The nanobody covered a patch of the Rhizobium quinol monooxygenase YgiN where strands and helices met in a hydrophobic cluster. A proline-containing loop ran along one side, and acidic side chains lay nearby.

Target sequence: MATNNNETAALAPTTYFIKFKVKPGKNADFEKAIGEVMDGVREKETGNVYCDLLRFPEDHQTYAIVERFKDVEASAIHAEGEHIETFKAAILKNDLLDGPPEVQDLAFIRSK

Starting nanobody: EVQLVESGGGLVQAGGSLRLSCVASGITISKHQMAWYRQPPGNERDWVATINRFGAFYADSVKGRFTVSRDNAKNTLYLQMNSLEPEDTATYYCWDRNEKIWGQGTLVTVSS

Co-folded model of the target and the binder:
Amino acid sequence: MATNNNETAALAPTTYFIKFKVKPGKNADFEKAIGEVMDGVREKETGNVYCDLLRFPEDHQTYAIVERFKDVEASAIHAEGEHIETFKAAILKNDLLDGPPEVQDLAFIRSK
Amino acid sequence: EVQLVESGGGLVQAGGSLRLSCVASGITISKHQMAWYRQPPGNERDWVATINRFGAFYADSVKGRFTVSRDNAKNTLYLQMNSLEPEDTATYYCWDRNEKIWGQGTLVTVSS
């Protein structure tokens, strides 16, 4: 069960940079799994502002997601979504990642 | 005041098992990136395991023998250590990446 509003509201950021190190030979499986998350975001999360999948050009095993939500509520809905649980299961079942994803919380400053 | 308190360490023979606990107070850890590290005598602190919203992840040296988990109702992080080897001897520390705090550590000694 989520904690009360004071702690959650103070600590819930709305913009993330997430880096995934993918095991050799697993790129296609990873791209399929994360693509299903992104499809779910597009179809079900009206509070998402953007969600982009990127890959480092000189390190083909490293991917990034850059995503922003309209507010803390939208971010919480994403974090609790069934497509996230499906993705977690796919990571484990197919042994996709070489270590834990690196998550950076960011403060939104400006967009055009 | 925010605290992480480890317990469950002790002396065990090679091949044995121990379960470490890390109880958090003053914060809720259910959505945090939590990790176990260990510091062998006279050595640097080494990463052991991480649990975050994407699942559980392990150092190669402990994969298959150790399991990290958490009980959100008890606000507690666990490390189940099976098939212990003398090289697992270390002080084990709980780490909360979101709060950037360490526990005090609990000593595990594995005798041959």
């Amino acid at each position: 069960m989520a904690t009360n509003n004071n702690e959650t509201a103070a600590l819930a950021p709305t913009t993330y940079f997430i880096k995934f190190k993918v095991k050799p030979g697993k790129n296609a499986d990873f791209e399929k799994a994360i693509g299903e998350v992104m499809d779910g975001v597009r179809e079900k999360e009206t509070g998402n502002v953007y969600c982009d999948l990127l890959r480092f050009p000189e390190d083909h095993q490293t991917y990034a997601i850059v995503e922003r939500f309209k507010d803390v509520e939208a971010s919480a809905i994403h974090a609790e979504g069934e497509h996230i649980e499906t993705f977690k299961a796919a990571i484990l079942k197919n042994d996709l990642l070489d270590g834990p994803p690196e998550v950076q919380d960011l403060a939104f400053i400006r967009s055009k | 005041e925010v605290q992480l308190v480890e317990s469950g360490g002790g002396l065990v023979q090679a091949g044995g098992s121990l379960r470490l606990s890390c109880v958090a107070s003053g914060i809720t850890i259910s959505k945090h990136q939590m990790a176990w590290y260990r510091q062998p005598p006279g050595n640097e602190r080494d990463w052991v395991a991480t649990i975050n919203r994407f699942g559980a992840f392990y150092a190669d040296s402990v994969k298959g023998r150790f399991t990290v988990s958490r009980d959100n109702a008890k606000n507690t992080l666990y490390l189940q250590m099976n098939s212990l080897e003398p090289e697992d001897t270390a002080t084990y520390y709980c780490w909360d990446r979101n709060e950037k705090i360490w526990g005090q550590g609990t000593l595990v000694t594995v005798s041959s």

Every structure here was predicted, and every binding outcome was inferred from those models, with nothing measured. Numbering is sequential along each chain rather than by an antibody scheme, and residues belong to the binder unless labelled as the target's.

At the start, F54 in CDR2 sat in the target's hydrophobic cluster of I18, F20, F87, I91 and P101. F57 lay along the target loop at L97, G99, P100 and P101, while T50 and framework W47 also met target P100. R53 and K31 formed salt bridges with target E67 and E80, respectively. A script made each candidate by mutating the best design so far, called the parent.

## Candidate 1

N52W/F54Y/F57R, all in CDR2, was predicted to bind more weakly than the starting design. N52 had only grazed target P100 and P101, and the mutant could not be placed reliably. Added bulk and a charge beside the nonpolar loop may both have hurt.

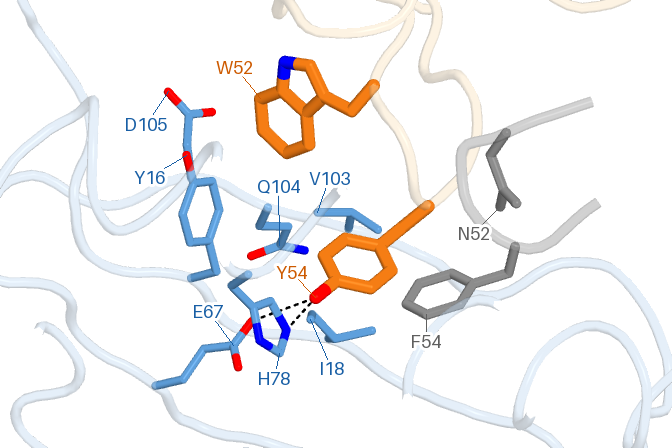
F54Y and N52W near target Y16, I18, E67 and V103, with old side chains gray, new ones orange and target residues blue. The close-ups each come from a single predicted structure, whose polar contacts are dashed; only those that persist from model to model count as bonds in the text.

## Candidate 2

With R53S/G55L, the modelled interaction got weaker. Serine could not reproduce the salt bridge to target E67, and leucine added bulk where glycine had brushed target K88. No dependable pose emerged to distinguish these possible causes.

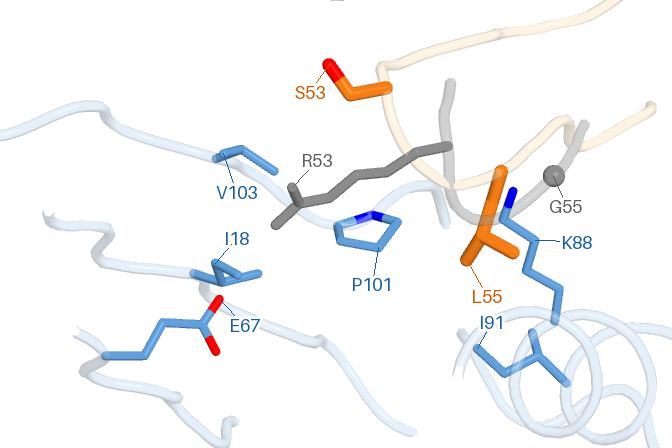
R53S and G55L with target I18, E67, K88 and I91.

## Candidate 3

T50E/N52I was predicted to be damaging. Both original CDR2 residues lay by target P100, and the mutant's placement was uncertain. A carboxylate may have been a poor neighbour for the proline ring, though the isoleucine could also have been responsible.

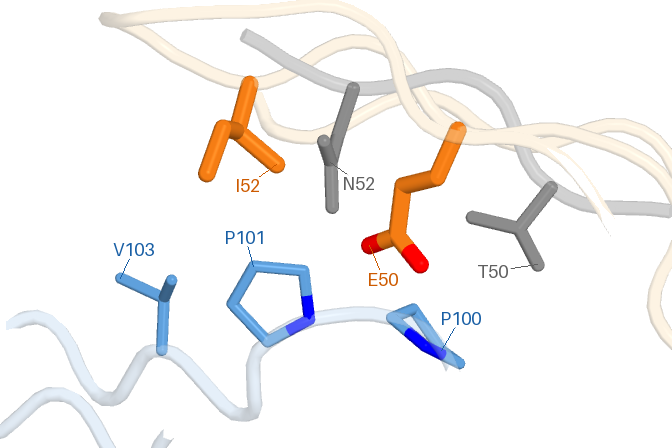
T50E and N52I beside target P100, P101 and V103.

## Candidate 4

F57Y/R97W was expected to be a weaker binder. It added a hydroxyl to the ring against the target loop and replaced the CDR3 arginine that had hydrogen-bonded to the backbone of target V103. Without a trustworthy complex, the cause stayed open.

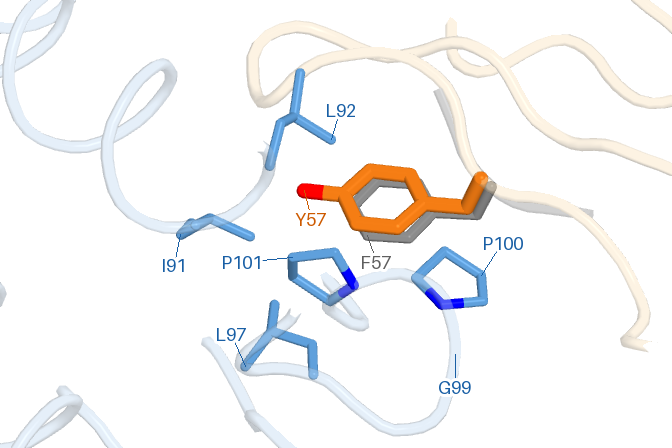
F57Y near target I91, L97, P100 and P101.

## Candidate 5

Predicted binding weakened with F57L/R97G, and no clear binding mode was found. Leucine offered the target's prolines no flat aromatic face, while glycine may have made CDR3 more flexible where it had met target V103.

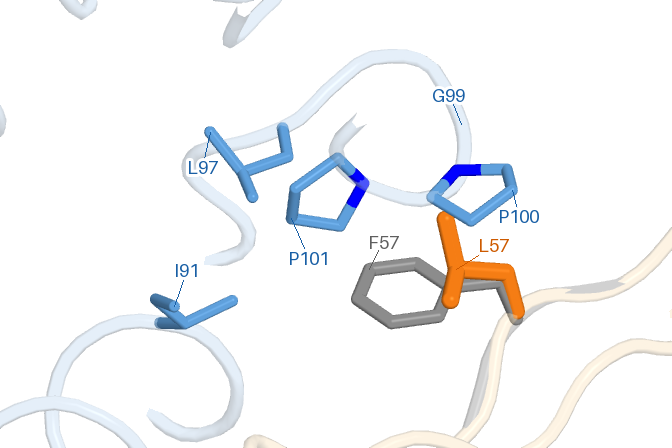
F57L laid onto the parent's pose, with target L97, G99, P100 and P101.

## Candidate 6

R53I/F57Y weakened the modelled interaction. Isoleucine removed the charge that had paired with target E67, and tyrosine made the loop-facing ring more polar. Either could have mattered, but the pose was too uncertain to tell.

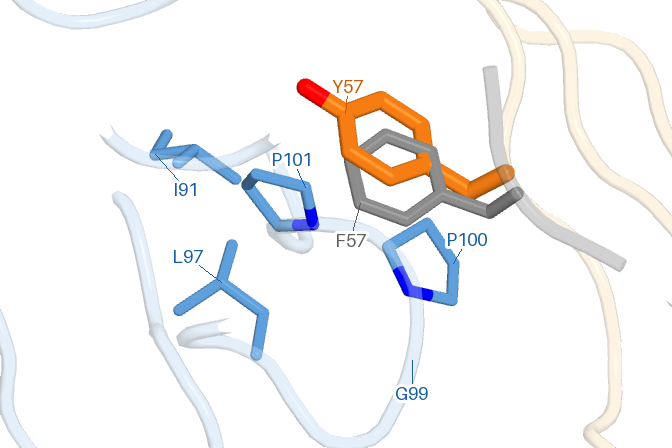
F57Y alongside target I91, L97, G99 and P100.

## Candidate 7

The F54Y/F57L pair was predicted to bind more weakly. It altered the rings facing the target's cluster and loop together, leaving no convincing pose. Losing the ring at 57 was a plausible cause, since aromatic faces stack well against proline.

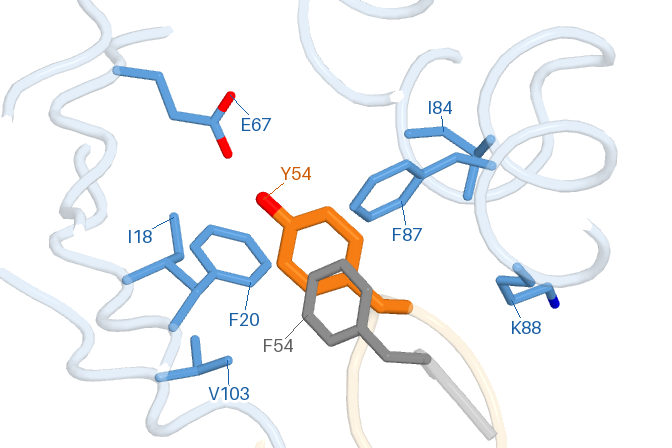
F54Y among target I18, F20, I84 and F87.

## Candidate 8

F54L/F57A was predicted to be damaging, so the starting design remained the parent. New contacts could not be assigned with confidence, but alanine was probably too small to cover the stretch of target loop that F57 had spanned.

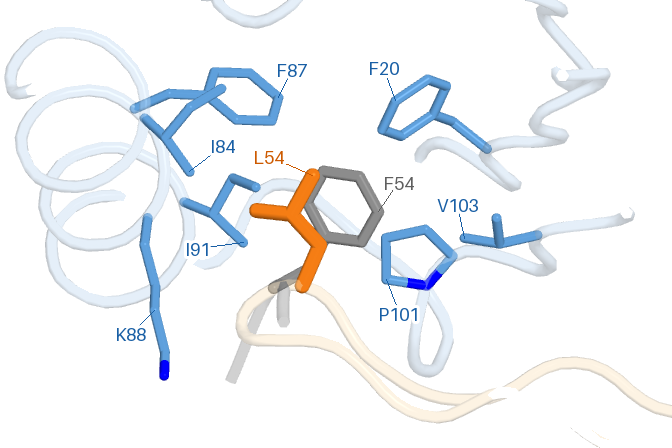
F54L with target F20, F87, I91 and P101.

## Candidate 9

F54Y/R97E was predicted to bind more tightly and became the parent. Y54 kept target I18, F20, F87 and P101, trading target I91 for V103. E97 lost the arginine's backbone hydrogen bond and found no steady partner.

The cluster evidently had room for a hydroxyl, but these contacts did not clearly explain the gain, and neither mutation could take sole credit.

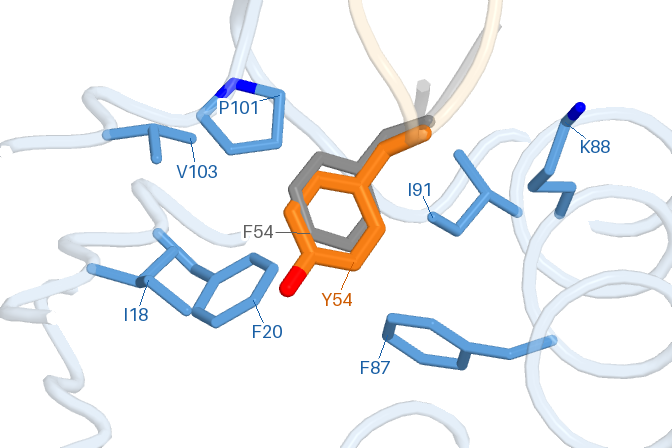
F54Y among target I18, F20, F87, I91 and V103.

## Candidate 10

Y54R/F57L was expected to be a far weaker binder than its new parent, and it had no reliable pose. Arginine brought a charge to the position facing the hydrophobic cluster, where shedding water would probably be costly. Leucine also removed the ring that covered the target loop and target I91.

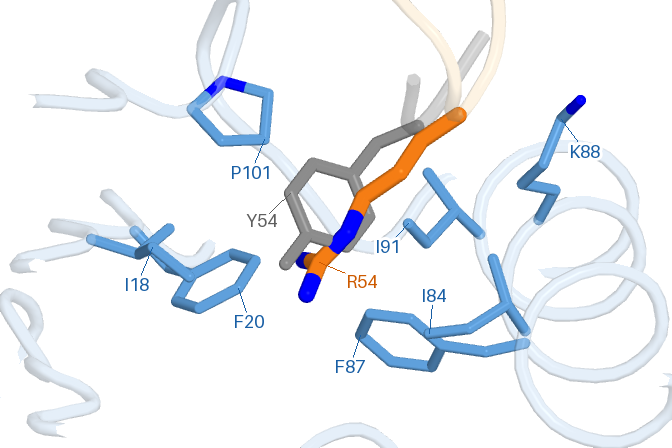
Y54R superimposed on the parent's pose, with target I18, F20, F87 and I91.

## Candidate 11

The modelled interaction got much weaker with T50W/N52Q/F57W. In the parent, T50 and F57 rested against target P100, and N52 hydrogen-bonded to the backbone of target P101. Enlarging all three may have crowded this close fit, although no credible complex was available to confirm it.

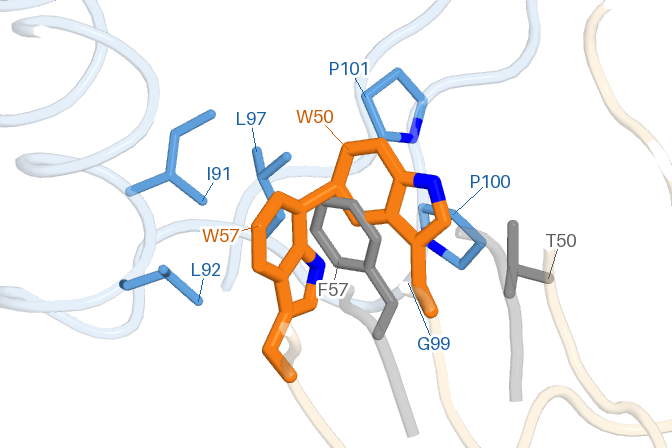
T50W and F57W near target L97, G99, P100 and P101.

## Candidate 12

Q33N/Y54L was predicted to be tolerated, with binding about unchanged, and the parent was kept. In CDR1, N33 turned a glancing contact into a hydrogen bond with the backbone of target V103. L54 held target F20, P101 and V103 but lost target I18 and F87.

Elsewhere, R53 gained target Y16 and V103, W47 gained target G99, and F57 lost target I91 and G99. Gains and losses may simply have cancelled.

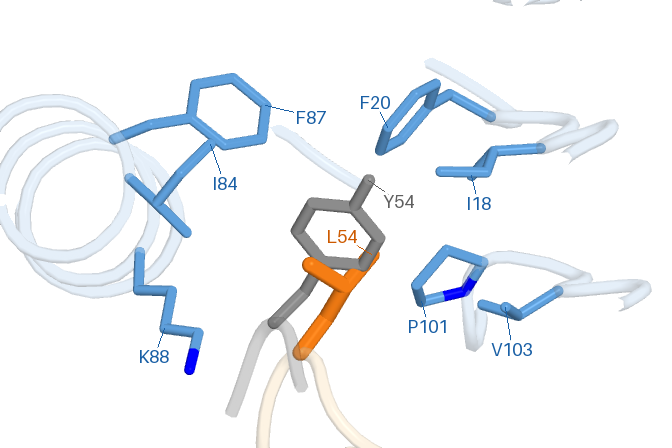
Y54L with target I18, F20, F87 and V103.

## Candidate 13

S30R/K31F, in CDR1, was predicted to be advantageous and was carried forward. S30 had lacked a steady contact, and R30 now took over the salt bridge to target E80 from K31. F31 settled against target L11, A12, A76, A79 and E80, while R53 picked up target Y16.

The pair seemed to preserve the charge pairing while covering extra nonpolar surface, where small alanines left room for a ring.

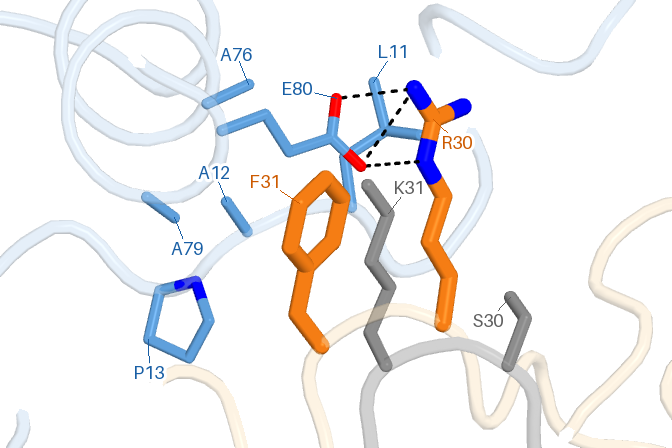
S30R and K31F beside target L11, A12, A76, A79 and E80.

## Candidate 14

R53I/F57Y/N98Q was predicted to bind more weakly. I53 touched target A79 but gave up target Y16 and the salt bridge to target E67. Y57 kept the loop but lost target I91, and Q98 in CDR3 only skimmed target V103 and D105, without N98's hydrogen bond to the latter.

N52 also lost its backbone hydrogen bond, F31 lost target A12, and Y54 lost target I18, suggesting a loosening across the interface.

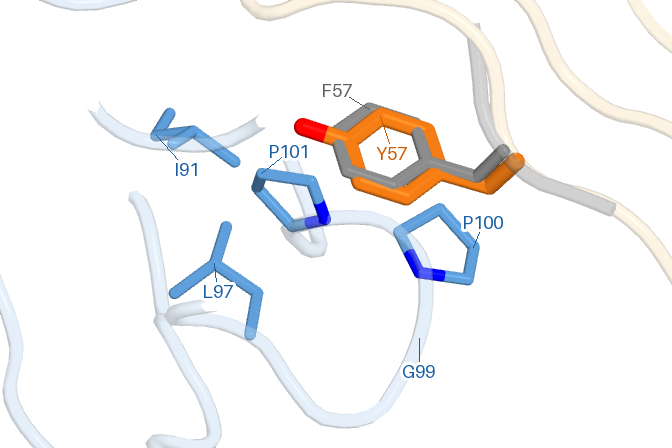
F57Y with target I91, L97, G99, P100 and P101.

## Candidate 15

T50I/G55K was predicted to be severely damaging, and the binder's position became uncertain. Lysine at 55 may have been repelled by target K88, which glycine had lightly touched, or there may have been little room for any side chain. Isoleucine could also have crowded target P100.

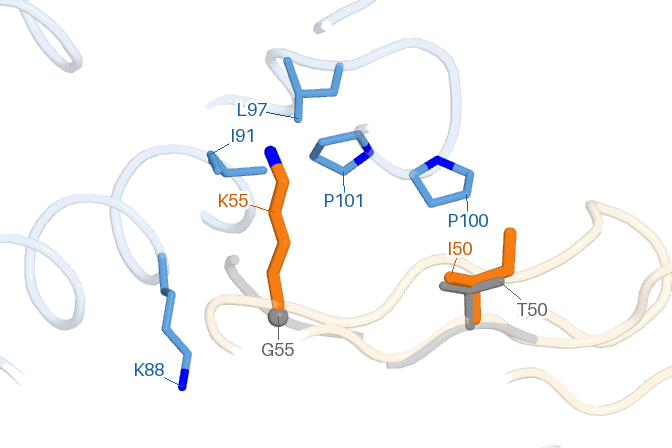
T50I and G55K overlaid on the parent's pose, near target K88, I91 and P100.

## Candidate 16

Q33S/N98Q/E99A strengthened the modelled interaction and became the parent. S33 nestled against target V103, which Q33 had only brushed. Q98 kept the hydrogen bond to target D105 and added packing against target V103 and D105. Position 99 had no steady contact before or after.

E97 gained a hydrogen bond to the backbone of target V103, R53 reached target I84, and Y54 exchanged target V103 for I91. The smaller serine may have let CDR3 approach more closely, and removing a negative charge may have suited the acidic surface. N98Q had also appeared in candidate 14, so its contacts seemed to depend on context.

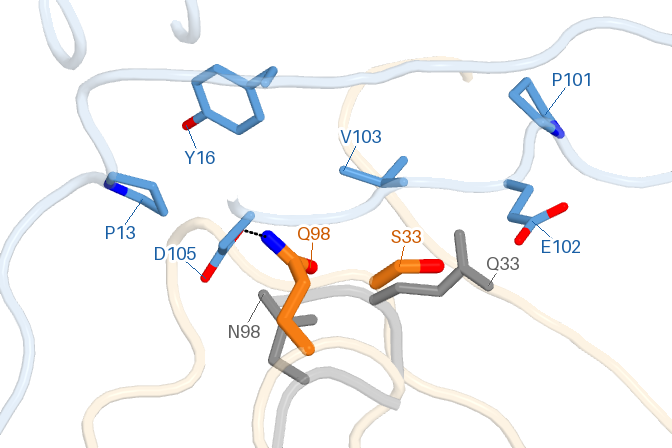
Q33S and N98Q near target P101, E102, V103 and D105.

## Candidate 17

With G26R/Q98L, predicted binding stayed about level, and the parent was retained. Neither residue at CDR1 position 26 engaged the target steadily. L98 still leaned on target D105 but lost the hydrogen bond and the contact with target V103. S33 and E97 also let go of target V103, while Y54 regained it. The contacts did not explain why these losses cost so little.

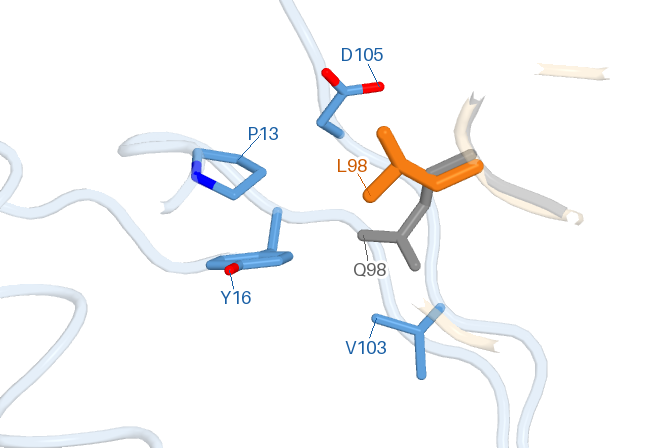
Q98L beside target P13, Y16, V103 and D105.

## The resulting design

Candidate 16 was the best overall, carrying S30R/K31F/Q33S/F54Y/R97E/N98Q/E99A. It was expected to be a far stronger binder than the starting nanobody, and its interface was modelled with confidence.

Final sequence: EVQLVESGGGLVQAGGSLRLSCVASGITIRFHSMAWYRQPPGNERDWVATINRYGAFYADSVKGRFTVSRDNAKNTLYLQMNSLEPEDTATYYCWDEQAKIWGQGTLVTVSS

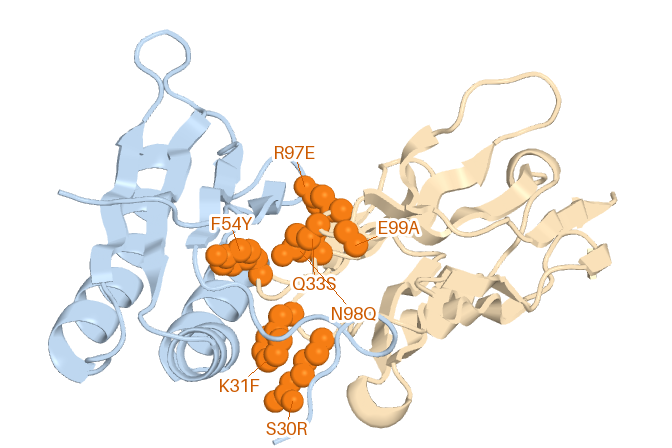
The whole final complex, with the target pale blue, the binder pale orange and side chains that differ from the start as orange spheres.

## What the target wanted

The predictions favored a CDR2 core with tyrosine at 54 in the hydrophobic cluster, phenylalanine at 57 along the proline loop, and arginine at 53 paired with target E67. Leucine at 54 was tolerated alongside Q33N. Compact T50, N52 and G55 completed the fit.

Around that core, they favored arginine at 30 for target E80, an aromatic ring at 31 over the target's alanines, and a small polar residue at 33 beside target V103. In CDR3, E97 and Q98 supplied hydrogen bonds, though these appeared dispensable.

They argued against a charge in the cluster, removing R53, or adding bulk or charge at 50, 52 and 55. Every candidate that replaced F57, even with another aromatic residue, was predicted to bind more weakly. Because mutations always came in groups, each of these preferences remained an inference from combinations.